User: Which surface of this DUF5625 domain-containing protein from Morganellaceae does the minibinder cover?

Target: MKVLQAHERFKNWRNIIIFMSCTLLMACSKYIDIYKPIDVSKSGQSVKFDFEISKEGNYQFALLFDTGDDYDEMKRRFKLFGSIYESGVKSPVSLRLVRNGQIFFDEKINAGGYGWGRAFYYGEKFINTAAREIKTLELPPGGYSAVITTLEDVPAFNGIESFVEFTYYDPKI

Starting binder: MKKLILRIKNDEDGEELVFTFDEFKEKYKEVFGIDIKKDLTKEEIKRNGLYFIFMAYGELPEEIDVEEVEEED

Folding the sequences together gives this model.
Amino acid sequence: MKVLQAHERFKNWRNIIIFMSCTLLMACSKYIDIYKPIDVSKSGQSVKFDFEISKEGNYQFALLFDTGDDYDEMKRRFKLFGSIYESGVKSPVSLRLVRNGQIFFDEKINAGGYGWGRAFYYGEKFINTAAREIKTLELPPGGYSAVITTLEDVPAFNGIESFVEFTYYDPKI
Amino acid sequence: MKKLILRIKNDEDGEELVFTFDEFKEKYKEVFGIDIKKDLTKEEIKRNGLYFIFMAYGELPEEIDVEEVEEED
Repeated sequence: MKVLQAHERFKNWRNIIIFMSCTLLMACSKYIDIYKPIDVSKSGQSVKFDFEISKEGNYQFALLFDTGDDYDEMKRRFKLFGSIYESGVKSPVSLRLVRNGQIFFDEKINAGGYGWGRAFYYGEKFINTAAREIKTLELPPGGYSAVITTLEDVPAFNGIESFVEFTYYDPKI
Repeated sequence: MKKLILRIKNDEDGEELVFTFDEFKEKYKEVFGIDIKKDLTKEEIKRNGLYFIFMAYGELPEEIDVEEVEEED
């Protein structure tokens, strides 16, 4: 393999890969990793799940979008999701966390912009997704209930399989 | 022996990123933290190459090709 010295485009690509690799590896914890399907193309869609935090730390809610299994459709979807040069289509959601029976967090978030790649198995299906942050929070131990709700119709996402991900976010470098 | 080569060309200066498929699998795991599916067709490798480049670089390549080459004895 040719060693690429950083020139404007490929040098930036190399530096970006190094940076993104560190960020993506930080998200590879197996402690908590929850995926819930959601239809982000329609307003009022909700996912709800309970979880127990035993280890205080940073945890992340994200939206994941299936990139598809057709080369040309993937290119179309990538423009929709956004890049470092172009903002993608926003997906406004609310996130409500109840901790030990009391509201811990309750905000509207306009999820968008360039994120990262997240590959995982959902059942037996291997899925390459584009991910974007909803919120990263420091969570103390306790019992939690989370509700994520879509706030607007976003027809551009119609037909795109999507998930809410909740995972332990422990940056390791 | 035969091996697969993934070539990813950017659109402005003509430079390429070049991987054997084994190198690509290693880099994919380094970036995404999970083993890529082992038995991929050339078209599946091309799609995973597009995914890798877009997620790692945030932009689309001009061209991605997969070719089969003979190893030297």

Reply: It covers a largely hydrophobic patch formed by the target helix bearing Tyr71, Met74 and Phe78, the strands around Gly117 and Asn128, and nearby loops. The binder's second helix lies against this patch, with its first helix and the following loop alongside. All structures and outcomes here are computed, each effect reflecting how a prediction rates the interface, and none is measured.

User: Each step mutates the reference, the best binder so far. What happens with F19Y and Y51R?

Reply: The pair is expected to reduce affinity sharply, and no reliable pose emerges. Binder Phe19, on the second strand, has no lasting target contact. Tyr51, on the second helix, packs against the target's Thr67, Asn128 and Thr129 and hydrogen-bonds to the backbone of Arg118 and Thr129. Losing that ring is the likelier cause, though the mutations are not separated.

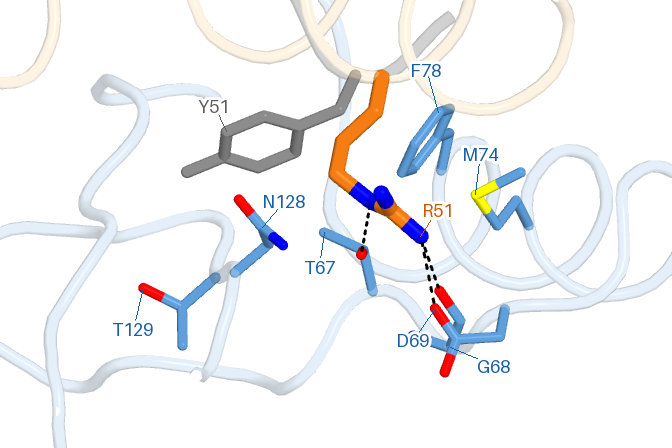
Y51R near target Thr67, Asn128 and Thr129, with the old side chain gray, the new one orange and target residues blue. Dashes in these pictures mark polar contacts in a single prediction; some don't hold up in repeat predictions, and the text doesn't count them.

User: What about Y28V with L60Y?

Reply: This design underperforms badly in silico. In the reference, Tyr28 of the first helix touches target Phe126 and hydrogen-bonds to Asn128, while the binder's loop residue Leu60 rests on target Lys75 and Phe78. Valine cannot make that bond, and tyrosine may crowd Leu60's spot, but the mutant's placement is too uncertain to tell.

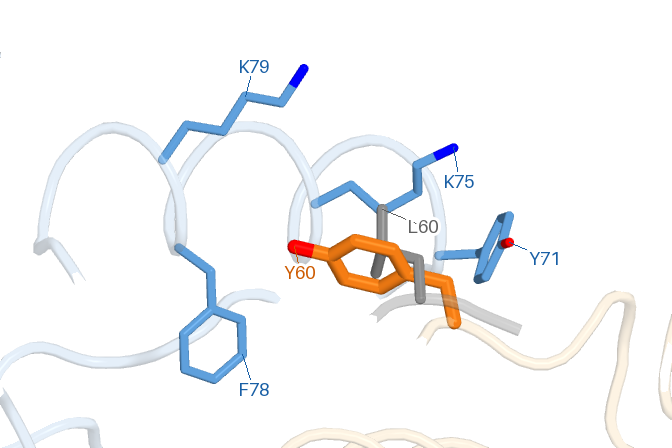
L60Y beside target Tyr71, Lys75, Phe78 and Lys79.

User: And Y51R with F54Y?

Reply: Together they are expected to reduce affinity. Binder Arg51 forms a salt bridge with target Asp69 and hydrogen bonds to Thr67 and the Gly68 backbone, but gives up tyrosine's bonds to the strands. On the same helix, Phe54 lies against target Phe78 and Ser83; tyrosine keeps Phe78, adds packing that includes Phe81 and Tyr114, and bonds to the Gly82 backbone. Binder Asn48 also loses its bond to target Asn128. The new polar contacts apparently fail to repay the losses.

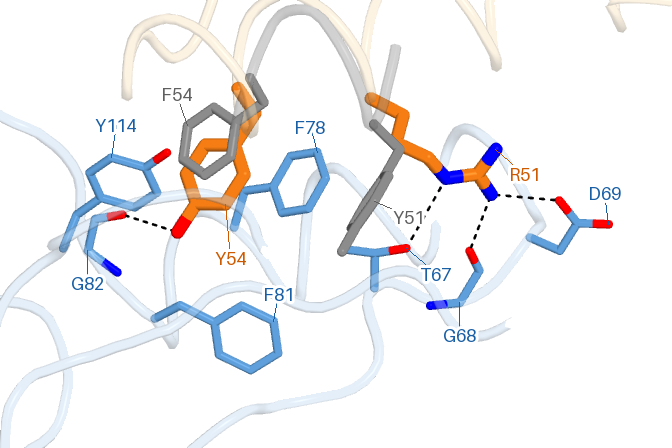
Y51R and F54Y among target Thr67, Asp69, Phe78, Gly82 and Tyr114.

User: How do F19R and E43R fare?

Reply: A large drop in affinity is expected, with no dependable complex. Binder Phe19 sits outside the interface, and Glu43 on the second helix only grazes target Tyr71, so the contacts do not explain it. The added charges might disturb the binder's own fold.

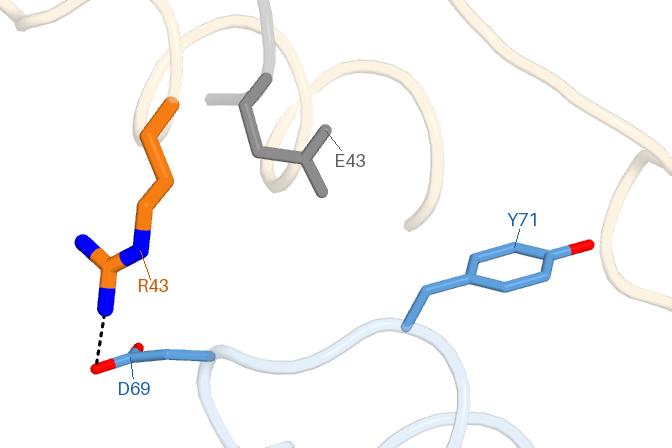
E43R near target Asp69 and Tyr71.

User: What if Y51I and F54M come together?

Reply: In silico, they underperform the reference by a wide margin, leaving the pose unresolved. Both replacements are hydrophobic, but they remove the rings facing target Thr129 and Phe78, along with binder Tyr51's hydroxyl. Hydrophobicity alone seems insufficient here.

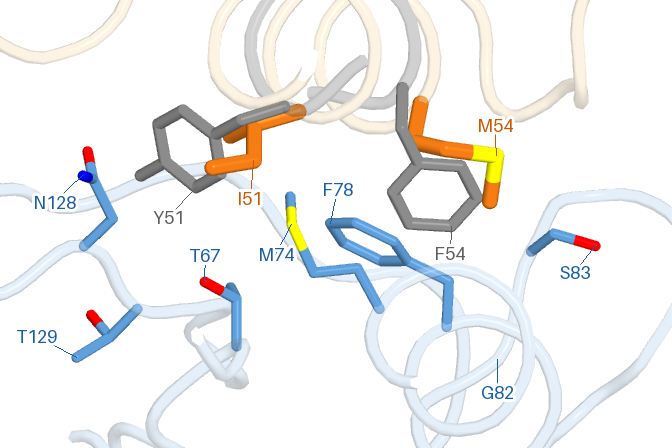
Y51I and F54M with target Thr67, Phe78, Ser83 and Thr129.

User: And F19M alongside Y51R?

Reply: Affinity is expected to fall steeply, and the binder finds no convincing placement. Tyr51's bonds to the target strands are removed again. Yet Arg51 does hold a pose when paired with F54Y, so replacing binder Phe19 may contribute despite its lack of contacts.

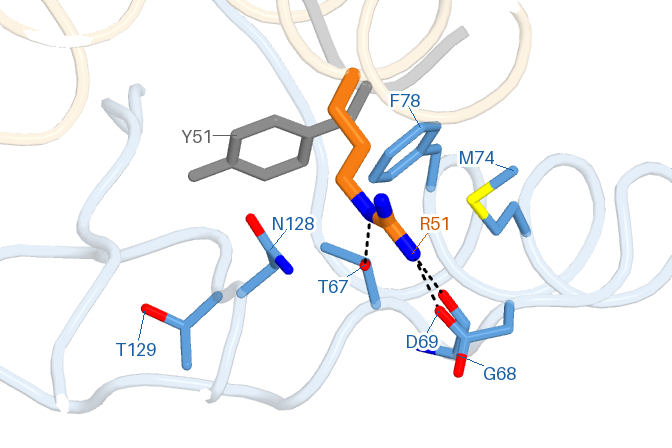
Y51R surrounded by target Thr67, Asp69, Met74 and Asn128.

User: What do R47A and M55A do to the second helix?

Reply: They leave expected affinity essentially unchanged, so the reference stays. Binder Arg47 bonds to the target's Asp69 backbone and packs along Asp69, Asp70, Tyr71 and Met74; alanine retains only Tyr71. Ala55 loses methionine's packing on target Phe78, Gly117 and Ala130 but keeps the backbone bond to Tyr114. Both long side chains look dispensable, although gains elsewhere, such as binder Tyr51 reaching target Met74, may compensate.

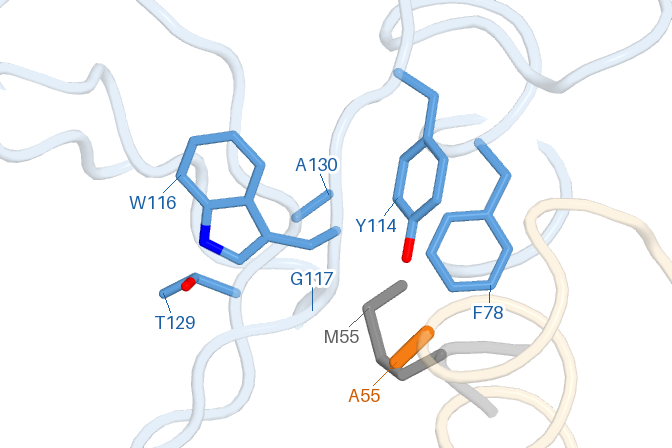
M55A facing target Phe78, Tyr114, Gly117 and Ala130.

User: How about E12Y and R47I?

Reply: This pair is expected to enhance affinity and becomes the reference. Binder Ile47 loses arginine's hydrogen bond but keeps its packing from target Asp69 through Tyr71 and on Met74, plausibly suiting the last two with a compact nonpolar side chain. In a binder loop, Tyr12 forfeits glutamate's salt bridge to target Arg9 and gains no stable contact. Binder Ile36 and Lys37 also reach target Phe126. Neither mutation can be credited alone.

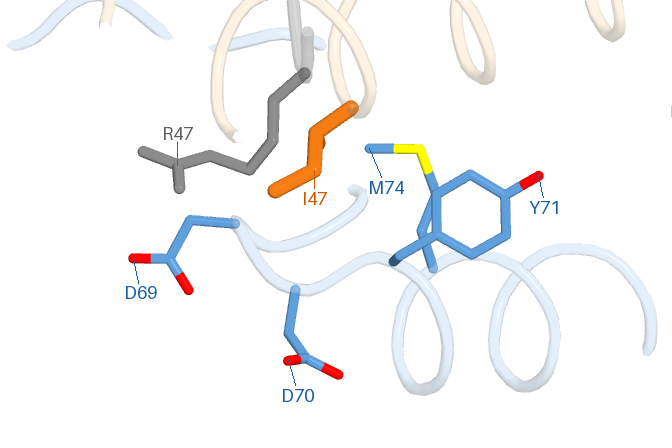
R47I against target Asp69, Asp70, Tyr71 and Met74.

User: With those carried forward, what do Y51L and F54R give?

Reply: They underperform severely in silico, yielding no trustworthy pose. Leucine cannot reproduce binder Tyr51's bonds to the target backbone. Arginine puts a charge where binder Phe54 now nestles against target Phe78, Ser83 and Tyr114, probably a poor fit for such aromatic surroundings.

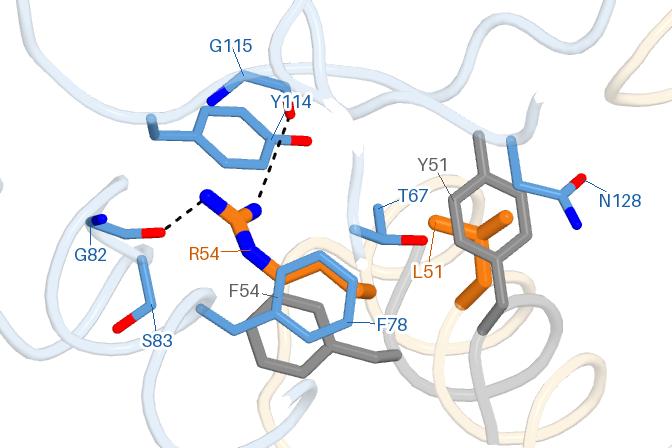
Y51L and F54R near target Thr67, Phe78, Tyr114 and Asn128.

User: And F32R with L60F?

Reply: These are expected to reduce affinity. On the binder's first helix, Arg32 keeps phenylalanine's contact with target Gly117 and adds a bond to its backbone. Binder Phe60 extends leucine's packing to target Tyr71 and Met74. However, the pose shifts, and binder Leu50 loses target Lys75 and Phe78. The larger ring may be competing with Leu50 for that surface.

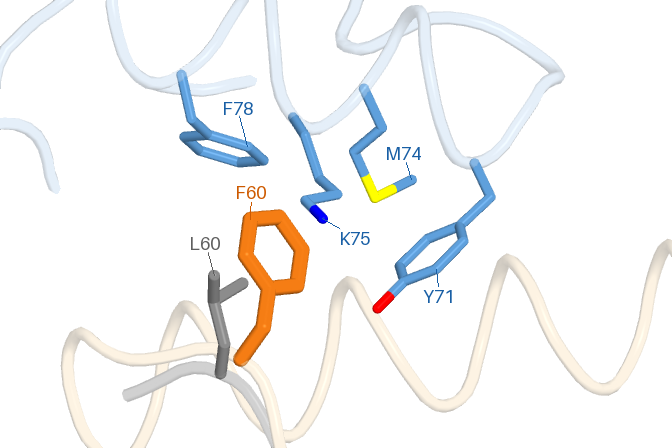
L60F alongside target Tyr71, Met74, Lys75 and Phe78.

User: What happens with Y51L and F54K?

Reply: The expected result is a major reduction in affinity, without a settled pose. Binder position 51 again loses its hydrogen bonds, and lysine offers no flat face for target Phe78. Every step removing both rings has had this outcome, suggesting that they help seat the helix.

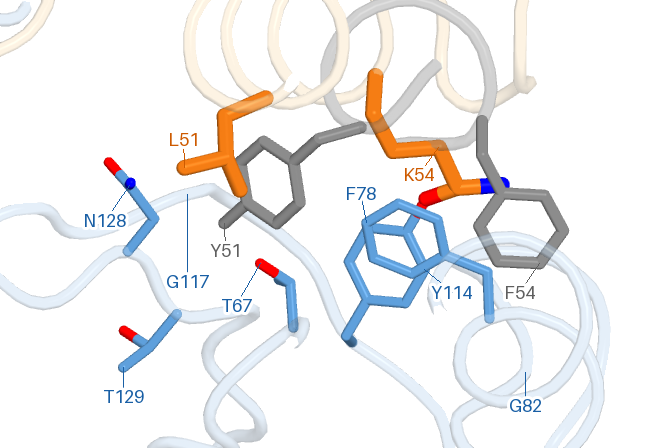
Y51L and F54K with target Thr67, Phe78, Tyr114 and Thr129.

User: How does F32R do with L50W?

Reply: It underperforms heavily in silico, and no credible complex forms. In the reference, Leu50 on the second helix fits against target Tyr71, Met74, Lys75 and Phe78. Since binder Arg32 allows a pose when paired with L60F, tryptophan's bulk is the stronger suspect.

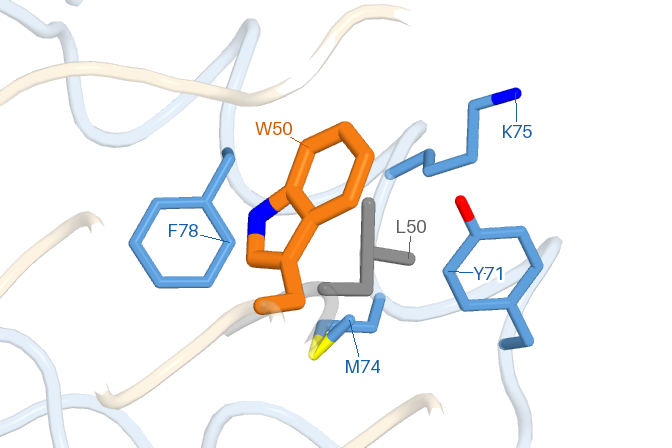
L50W at target Tyr71, Met74, Lys75 and Phe78.

User: What about D11E and F54Y?

Reply: This design outperforms the reference in silico and replaces it. Binder loop position 11 makes no persistent contact with either side chain. Tyr54 preserves packing on target Phe78 and Ser83 and bonds to the Gly82 backbone, while the Tyr114 contacts disappear and the pose shifts. A hydroxyl added to an intact ring plausibly helps, though D11E may contribute. The earlier setback with F54Y may therefore stem from Y51R.

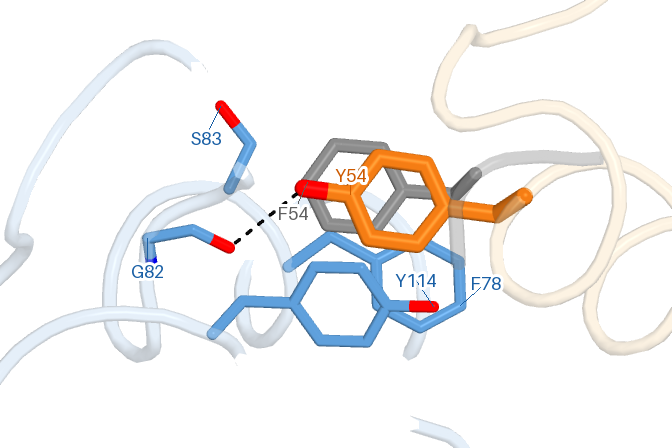
F54Y beside target Phe78, Gly82, Ser83 and Tyr114.

User: From there, what do I34K and L50A do?

Reply: They are expected to reduce affinity greatly. Binder Ile34, in the loop after the first helix, covers target Ala119, Phe120, Tyr121 and Phe126; lysine keeps only Phe126. Binder Ala50 still touches target Tyr71 and Met74 but loses Lys75 and Phe78. The pose moves, probably because two hydrophobic supports weaken together.

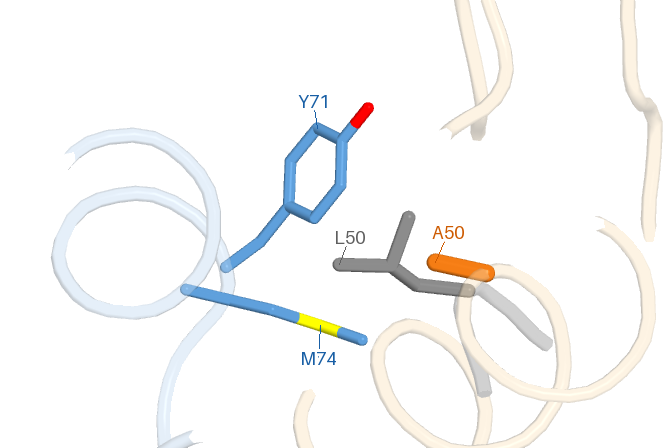
L50A near target Tyr71 and Met74, with the old binder laid onto the new pose.

User: And K37E with L50Q?

Reply: The pair underperforms markedly in silico. In the binder loop, Glu37 trades lysine's packing on target Phe126 for a backbone bond with Tyr121. Binder Gln50 hydrogen-bonds to target Tyr71 but loses Lys75 and Phe78, and binder Met55 also leaves Phe78. Polar bonds seem a poor substitute for covering that ring.

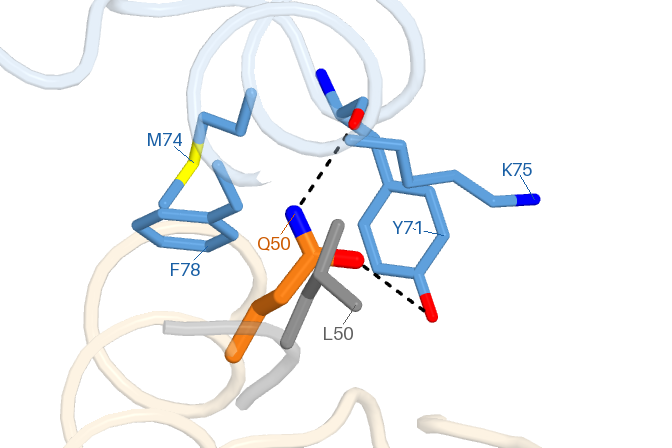
L50Q facing target Tyr71, Met74, Lys75 and Phe78.

User: Which design is best overall?

Reply: The one carrying D11E, E12Y, R47I and F54Y. It far outperforms the start in silico, with a confidently predicted interface in which binder Tyr12 now touches target His7.

Final binder: MKKLILRIKNEYDGEELVFTFDEFKEKYKEVFGIDIKKDLTKEEIKINGLYFIYMAYGELPEEIDVEEVEEED

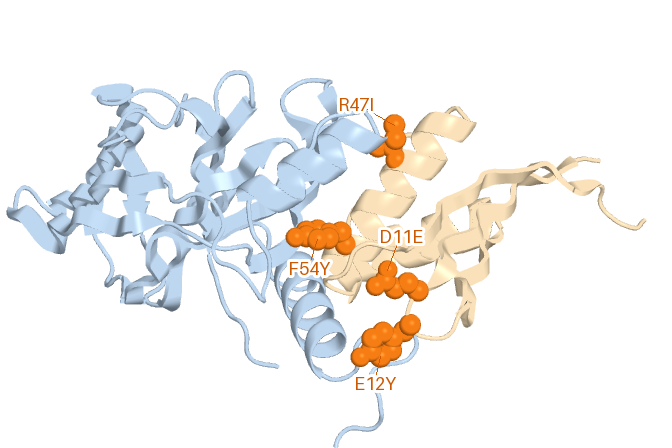
The whole final complex, target pale blue and binder pale orange, with side chains that differ from the start as orange spheres.

User: So what does this target want from a binder?

Reply: The predictions favor a helix presenting Leu50, Tyr51 and Tyr54. Position 50 appears to need a medium hydrophobic side chain spanning target Tyr71 to Phe78. Tyrosine at 51 combines packing with bonds to the target's Arg118 and Thr129 backbone, and tyrosine at 54 meets target Phe78 and Gly82. Binder position 47 suits isoleucine, while 55 tolerates alanine in the pairing tried. At the flanks, the favored designs keep binder Tyr28 and Ile34 against the target strands, and Leu60 on target Phe78.

The predictions disfavor removing the rings at binder positions 51 and 54, making 50 tiny, bulky or polar, enlarging 60, charging 32 or 34, and replacing Phe19. Because every mutation comes with a partner, these preferences remain inferences. The recurring pattern is that new hydrogen bonds accompany a gain only where the central hydrophobic packing survives.